User: The target is the sulfur carrier protein TusA.

Target sequence: MTDFTPDAILDATGLNCPEPVMMLHQHVRNLAAGGLLKVIATDPSTRRDIPKFCNFLGHELLQQQEDAGTFLYWIRKKAD

Starting antibody Fv, with heavy (HC) and light (LC) chains each numbered sequentially: VH: QVQLVQSGAEVKKPGSSVKVSCKASGYTFSAGLMHWVRQAPGQGLEWMGIIIPFLEYAYYNQRFKGRVTITADESTSTAYMELSSLRSEDTAVYYCARGAGDDLYLEYWGQGTLVTVSS VL: DIVMTQTPLSLSVTPGQPASISCRSSQSLVGKYGYTNLHWYLQKPGQSPQLLIYKVSNQASGVPDRFSGSGSGTDFTLKISRVEAEDVGVYYCMQDPGVLVTFGQGTKLEIK

This is the structural model for those sequences.
Amino acid sequence: MTDFTPDAILDATGLNCPEPVMMLHQHVRNLAAGGLLKVIATDPSTRRDIPKFCNFLGHELLQQQEDAGTFLYWIRKKAD
Amino acid sequence: QVQLVQSGAEVKKPGSSVKVSCKASGYTFSAGLMHWVRQAPGQGLEWMGIIIPFLEYAYYNQRFKGRVTITADESTSTAYMELSSLRSEDTAVYYCARGAGDDLYLEYWGQGTLVTVSS
Amino acid sequence: DIVMTQTPLSLSVTPGQPASISCRSSQSLVGKYGYTNLHWYLQKPGQSPQLLIYKVSNQASGVPDRFSGSGSGTDFTLKISRVEAEDVGVYYCMQDPGVLVTFGQGTKLEIK
């Protein structure tokens, strides 16, 4: 596990589909290119949805973890 | 260049349904978000809902009490908005709109579709 | 739901004079993370809305320099330094917290 110091953190705990992804759009939009976002979620659908978000929009999902109903994602915003 | 082209004007009776289409071109449809906004005659803009095509999820303004359904067909790059149980108050111009790429503010708008609900 | 209130609702301006439109939200639009998603649109007569200003103060592509946006918290302003005939139409503010988009009621700008 590398040390990922995020430029921003999205706390999506307690939110359900589609809200975590909608907030993810907003946060990624406000990052600089190459910026690092940490996402904290509790909705299991994010395990499917956040990788799809990264894939379709061209962002890099650097790491994904889960522990006891909490899901963590580290996303690097695409370069220009 | 991004274009959103909507289906033509419709005249409907109260209690019926209308389905408006919005065909997108000039960008990767599955990667974008599509909003629906309406404007009654002489009135302001009212947000109806949004679809995220790659997730097949849609989210709605609760004011419509489940009367609105937003869908997308990725194979034709077309989004749809269906409004059921029409009332005379639903007479409006209906717009689809989206941002460029992953933007959420509404940079591109369709030409609008007039739906008239009258007895 | 956040209510967006515009003032004035109508304004009549001599060409070349400045104009100012206010948008007030019922709750602060400054998010937990320090950014504000407030946008301005112009709907010219017979046209679809077009984006003017995004995220409070950023001009959209092709928007003349005479348009500027400012504000924070609950109070936001669109300014036109010198109104031209092509600026007639209805101006809307919009907030976008991600899922529940809300528009102001609109401000009609006319030339006197």
């Amino acid at each position: 596990m590398t040390d990922f110091t995020p430029d921003a953190i999205l706390d999506a705990t307690g939110l359900n589909c589609p809200e975590p992804v909608m907030m993810l759009h907003q946060h990624v939009r406000n990052l600089a290119a190459g910026g690092l976002l940490k996402v904290i979620a509790t909705d299991p659908s994010t395990r499917r949805d956040i990788p799809k978000f990264c894939n379709f929009l061209g962002h890099e999902l650097l790491q994904q973890q889960e522990d006891a109903g909490t899901f963590l994602y580290w996303i690097r915003k695409k370069a220009d | 260049q991004v274009q959103l082209v909507q289906s033509g004007a419709e005249v409907k009776k109260p209690g019926s349904s209308v389905k408006v289409s919005c065909k997108a071109s000039g960008y990767t449809f599955s990667a974008g978000l599509m909003h629906w906004v309406r404007q009654a005659p002489g009135q302001g803009l009212e947000w109806m809902g949004i679809i995220i095509p790659f997730l097949e999820y849609a989210y709605y303004n609760q004011r419509f009490k489940g009367r609105v359904t937003i869908t997308a067909d990725e194979s034709t790059s077309t989004a749809y908005m269906e409004l059921s149980s029409l009332r005379s108050e639903d007479t409006a111009v209906y717009y689809c709109a989206r941002g460029a790429g992953d933007d959420l503010y509404l940079e591109y708008w369709g030409q609008g579709t007039l739906v008239t609900v009258s007895s | 739901d956040i209510v967006m209130t515009q003032t004035p609702l109508s304004l009549s301006v001599t060409p070349g004079q400045p104009a100012s439109i206010s948008c007030r939200s019922s709750q602060s639009l400054v998010g937990k993370y320090g950014y504000t998603n407030l946008h301005w649109y112009l709907q010219k007569p017979g046209q679809s809305p077009q984006l003017l200003i995004y995220k409070v103060s950023n001009q959209a592509s092709g928007v003349p320099d005479r348009f500027s946006g400012s504000g924070s918290g609950t109070d936001f302003t669109l300014k036109i330094s010198r109104v031209e005939a092509e600026d007639v139409g209805v101006y809307y503010c919009m907030q976008d917290p991600g899922v529940l988009v809300t528009f102001g009621q609109g401000t009609k700008l006319e030339i006197k």

Model: All structures and binding outcomes here are predictions, with no experiments behind them.

User: I'm thinking about HC I52M/L55F. Worth it?

Model: Probably, yes. A gain in binding is predicted. HC Met52 keeps TusA's Met22 and trades Pro18 for Val21, His25 and Phe53. HC Phe55 retains the leucine's partners and also reaches TusA's Phe53. Together they seem to fill a largely hydrophobic patch better. This mutant becomes the parent, the design that further changes build on.

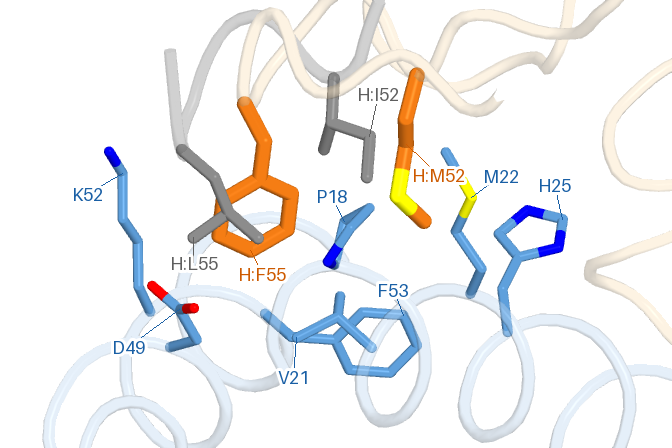
HC I52M/L55F near TusA's Val21, Met22, His25 and Phe53, with old side chains gray, new ones orange and target residues blue. Throughout, dashed lines are the polar contacts of just the one model drawn; the description keeps to bonds found in a majority of the models.

User: True or false: HC F54L/D103Q binds less tightly than the parent.

Model: False; predicted binding is roughly equal. HC Leu54 lies against TusA's Lys52 and Phe56, as the phenylalanine does. HC Gln103 gives up the aspartate's salt bridge to target Arg29, while two backbone hydrogen bonds appear elsewhere and may compensate. The parent stays.

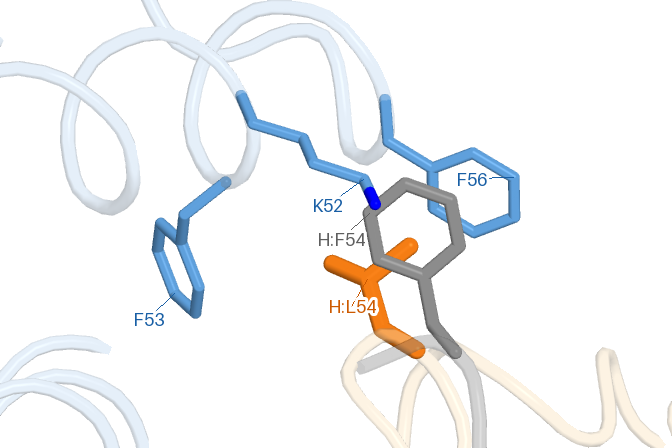
HC F54L beside TusA's Lys52, Phe53 and Phe56.

User: Is binding better after HC I50L/D102S, or not?

Model: It's predicted to be worse, so neither change is kept. HC residue 50 meets TusA's Met22 either way, and HC residue 102 only grazes the target before and after. HC Tyr59 loses target Pro18, but the contacts offer no clear explanation.

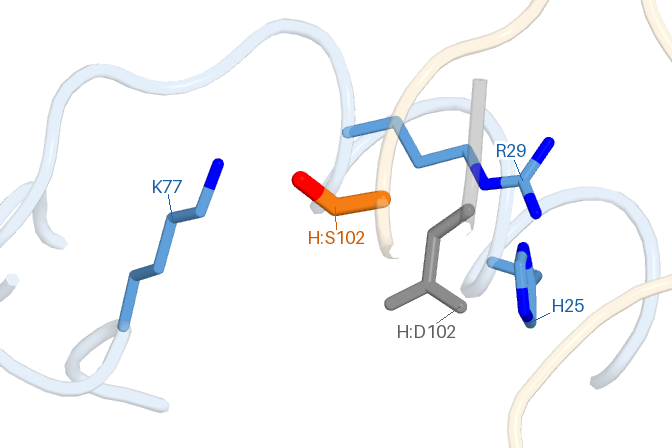
HC D102S with TusA's His25, Arg29 and Lys77.

User: Is HC F54E with LC Y35E worth making?

Model: Probably not; binding is predicted to fall sharply. In the parent, HC Phe54 rests on TusA's Lys52 and Phe56, and LC Tyr35 on its Gln26 and His27. The mutant cannot be placed reliably, so its contacts are unknown. Replacing two packing rings with carboxylates, which are costly to bury, is a plausible cause. The parent stands.

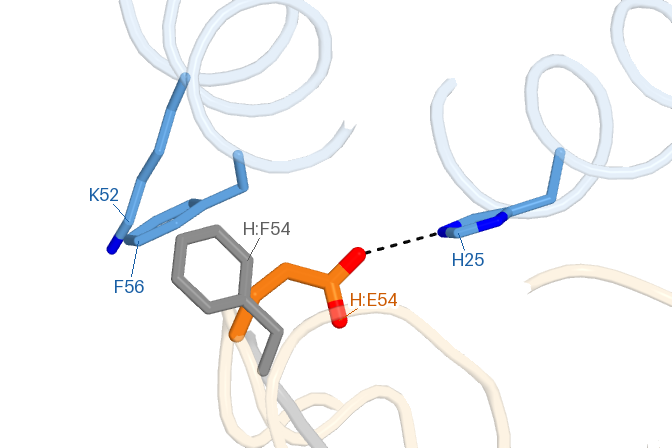
HC F54E near TusA's His25, Lys52 and Phe56.

User: True or false: HC S30A with LC V99L weakens binding.

Model: False; it is predicted to bind more tightly. HC Ala30 settles against TusA's Phe56, which the serine only brushes. LC Leu99 touches target Glu19 and Met23 just as valine does, perhaps more snugly given its extra carbon. Both changes enter the parent.

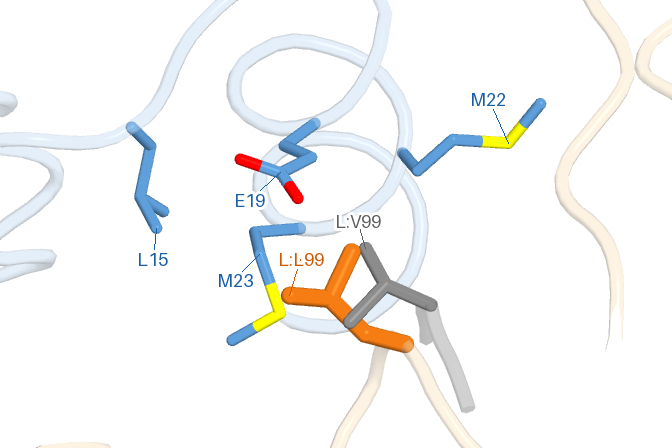
LC V99L among TusA's Glu19, Met22 and Met23.

User: Does LC Y33F/Y35H improve binding, or not?

Model: No, modelled binding is worse. LC Tyr33 contacts TusA's Met23 and His27, whereas the phenylalanine meets Ile9. LC His35 finds no lasting partner to replace the tyrosine's hold on target His27 and Asn30. Less packing along that helix may be the cost, and the pair is dropped.

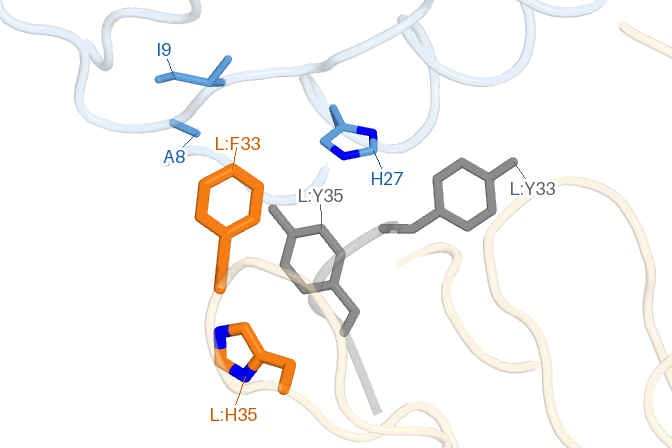
LC Y33F/Y35H near TusA's Ala8, Ile9 and His27, with the old binder overlaid on the new pose.

User: What about HC F54A/G99Q? Worth it?

Model: Probably not; a large loss of binding is predicted. HC Ala54 still touches TusA's Phe56 but no longer reaches Lys52. HC Gln99 gains a hydrogen bond to target Arg29, where glycine has no stable contact. Alanine may be too small, or glutamine may crowd its loop. Neither is retained.

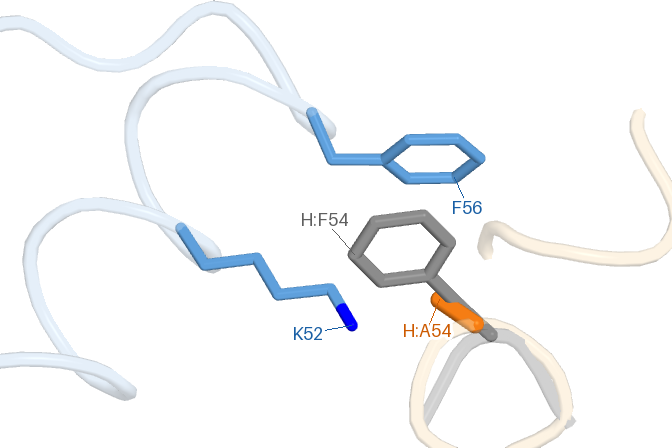
HC F54A beside TusA's Lys52 and Phe56.

User: True or false: HC F55L with LC L99T binds less tightly than the parent.

Model: True, and by a wide predicted margin. Returning HC residue 55 to leucine exchanges TusA's Phe53 for Val21. The smaller, polar LC Thr99 lets go of target Glu19 and Met23. HC Tyr57 and Tyr59 each lose a hydrogen bond too, and new salt bridges elsewhere apparently cannot make up the difference. The parent is unchanged.

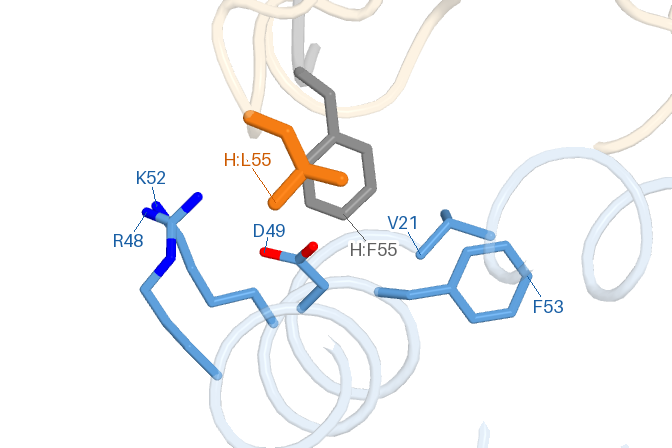
HC F55L with TusA's Val21, Asp49, Lys52 and Phe53.

User: Is binding better after HC L33N with LC N37H?

Model: No, it's predicted to be far worse. HC Leu33 presses on TusA's His25, which asparagine hardly reaches. LC His37 turns a glancing contact with target Asn30 into a hydrogen bond. Lost nonpolar packing may outweigh that bond, though either change could be responsible. Both are set aside.

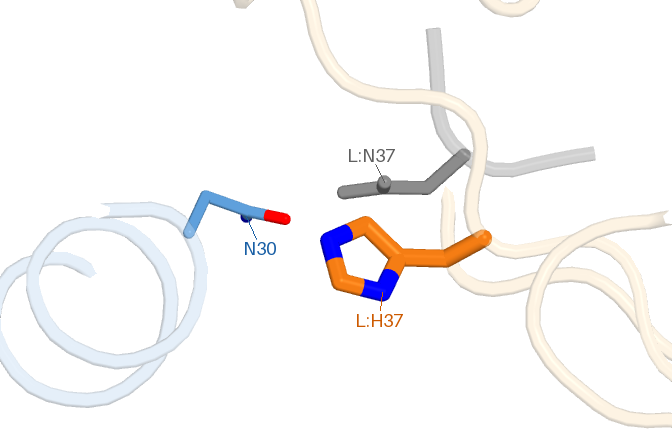
LC N37H beside TusA's Asn30.

User: I'm considering HC Y57I/Y59M. Worth it?

Model: Probably not; predicted binding drops steeply. HC Tyr57 covers TusA's Cys17, Pro18 and Val21 and hydrogen-bonds to Arg48 and Asp49. HC Tyr59 lies on target Pro18 and bonds to Glu19. The mutant has no dependable pose, but neither new side chain offers tyrosine's combination of ring and hydroxyl. The tyrosines stay.

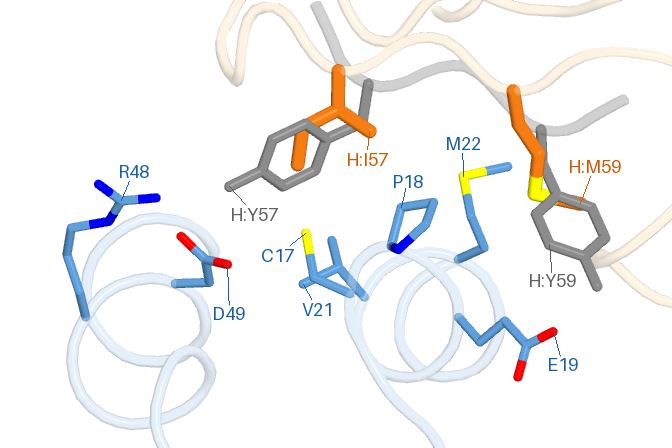
HC Y57I/Y59M near TusA's Pro18, Glu19, Arg48 and Asp49.

User: True or false: HC A31W with LC Y33V loosens binding.

Model: True, it is expected to bind less tightly. HC Trp31 keeps alanine's contact with TusA's Phe56, adding Leu57 and a backbone hydrogen bond to His25. LC Val33, however, touches target Ala8 instead of Met23 and His27. Losing that light-chain ring may cost more than the tryptophan adds. The parent remains.

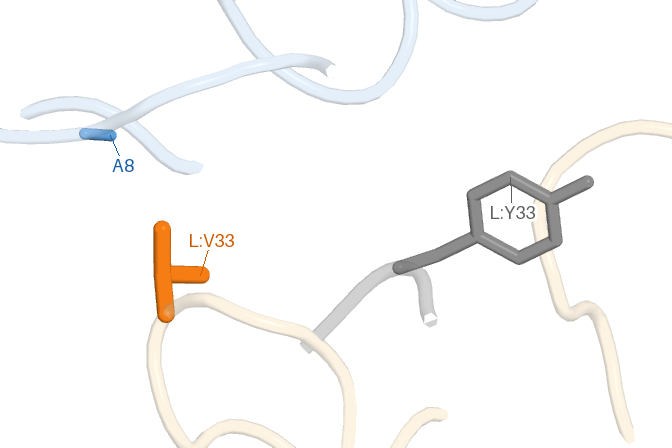
LC Y33V by TusA's Ala8, with the old binder overlaid on the new pose.

User: Is binding better after HC A31K/M52F, or not?

Model: Better, yes, by prediction. HC Phe52 holds TusA's Met22 and His25 and adds Val21 and Phe53, which methionine misses in the current parent. A broad, rigid ring plausibly suits this patch. HC Lys31 adds target Leu57 and a backbone hydrogen bond to His25, despite approaching the like-charged Lys78. Both carry forward.

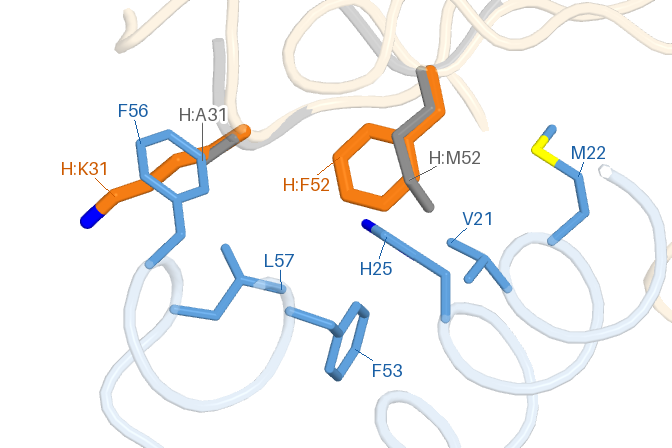
HC A31K/M52F among TusA's Val21, Met22, His25, Phe53 and Leu57.

User: Would HC L104W with LC Y33F be worthwhile?

Model: Probably, yes. Stronger binding is predicted. HC Leu104 only skims TusA's Arg29, while tryptophan spreads over Met22, Gln26 and Arg29 and hydrogen-bonds to His25. LC residue 33 shifts from target Met23 to Ala8 and Asn30. HC Asp103 and LC Asp96 gain salt bridges to Arg29, although HC Ala30 and Lys31 lose contacts. The large indole probably fills unused space, but its effect is not isolated. This is the new parent.

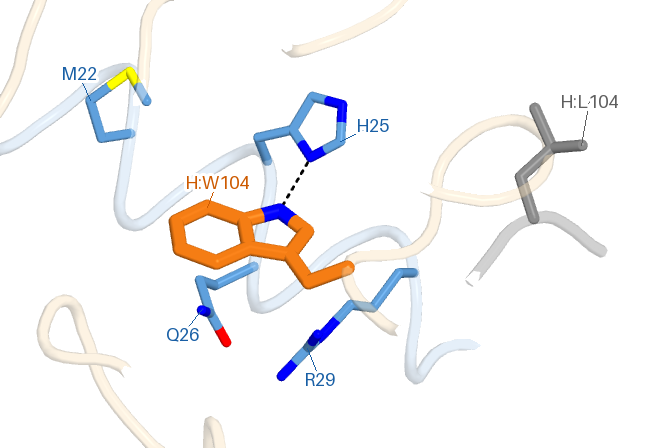
HC L104W with TusA's Met22, His25, Gln26 and Arg29, the old binder overlaid on the new pose.

User: True or false: LC P97V/G98T binds less tightly than that parent.

Model: False; computed binding is tighter, and both changes are kept. LC residue 97 still scarcely meets the target, and LC Thr98 preserves glycine's backbone hydrogen bond to TusA's Gln26. Neighbouring LC Leu99 gains contact with Gln26, so the loop may sit better, but the direct contacts explain little.

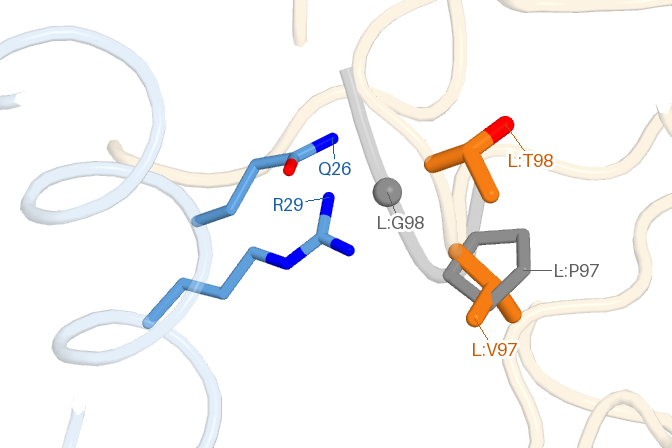
LC P97V/G98T near TusA's Gln26 and Arg29.

User: Does HC L33I/Y59H make binding better?

Model: No, much worse in the prediction. HC Ile33 keeps TusA's His25 but loses Met22, while HC His59 touches Glu19 as tyrosine does. HC Trp104 also loses Met22, and HC Asp103 its salt bridge. Isoleucine's branching near the backbone might disturb its neighbours, though the histidine may contribute. Neither is adopted.

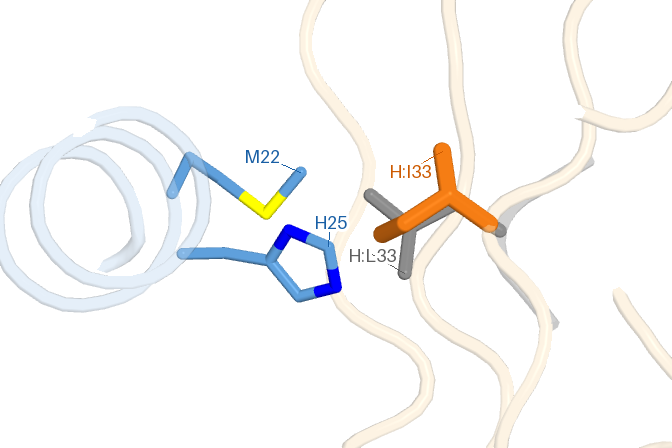
HC L33I beside TusA's Met22 and His25.

User: And HC F54L/W104L, is that worth it?

Model: Probably not; binding is predicted to fall a long way. HC Leu54 preserves contact with TusA's Lys52 and Phe56, but HC Leu104 keeps only Arg29, surrendering Met22, Gln26 and the bond to His25. LC Asp96 and Thr98 lose backbone hydrogen bonds as well. Since HC F54L also appears in a neutral mutant, removing tryptophan is the likelier cause. The parent holds.

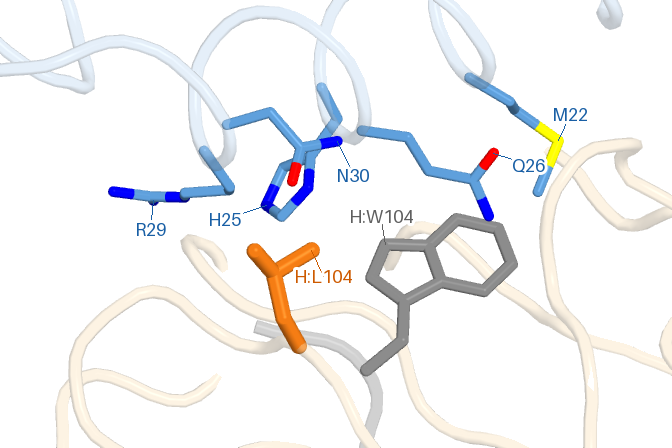
HC W104L with TusA's Met22, His25, Gln26 and Arg29.

User: Which design is best overall?

Model: The one carrying HC S30A/A31K/I52F/L55F/L104W and LC Y33F/P97V/G98T/V99L. It is predicted to bind far better than the start, with a confidently modelled interface.

Its sequence: VH: QVQLVQSGAEVKKPGSSVKVSCKASGYTFAKGLMHWVRQAPGQGLEWMGIIFPFFEYAYYNQRFKGRVTITADESTSTAYMELSSLRSEDTAVYYCARGAGDDWYLEYWGQGTLVTVSS VL: DIVMTQTPLSLSVTPGQPASISCRSSQSLVGKFGYTNLHWYLQKPGQSPQLLIYKVSNQASGVPDRFSGSGSGTDFTLKISRVEAEDVGVYYCMQDVTLLVTFGQGTKLEIK

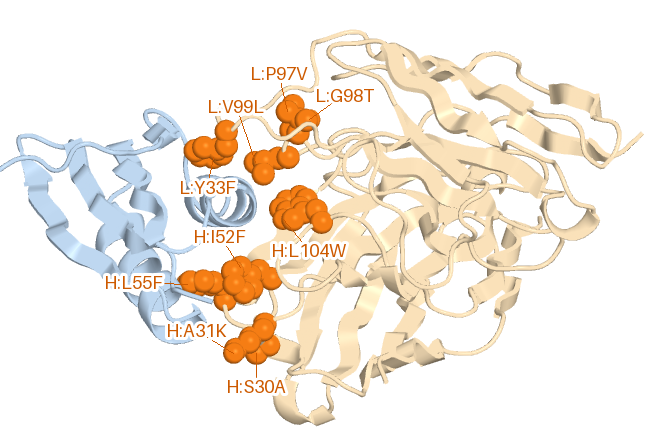
The final complex, with TusA pale blue, the binder pale orange and side chains that differ from the start as orange spheres.

User: So what does TusA want from a binder?

Model: The predictions favor large hydrophobic side chains against its helices, though paired changes make each position's role an inference. HC Phe52 and Phe55 share the target patch around Val21 and Phe53, and HC Trp104 spans Met22 to Arg29. HC position 54 seems to need phenylalanine or leucine against target Lys52 and Phe56, while leucine suits HC 33 and LC 99 near Met22.

Around that core, the favored design has HC Tyr57 hydrogen-bonding to TusA's Arg48 and Asp49, HC Tyr59 against Glu19, and HC Asp103 and LC Asp96 pairing with Arg29. LC Phe33 and Tyr35 supply rings near target Asn30.

The predictions argue against shrinking these packing residues or making them polar or charged. Mutants that give up such packing tend to fare worse even when they gain a hydrogen bond or salt bridge elsewhere.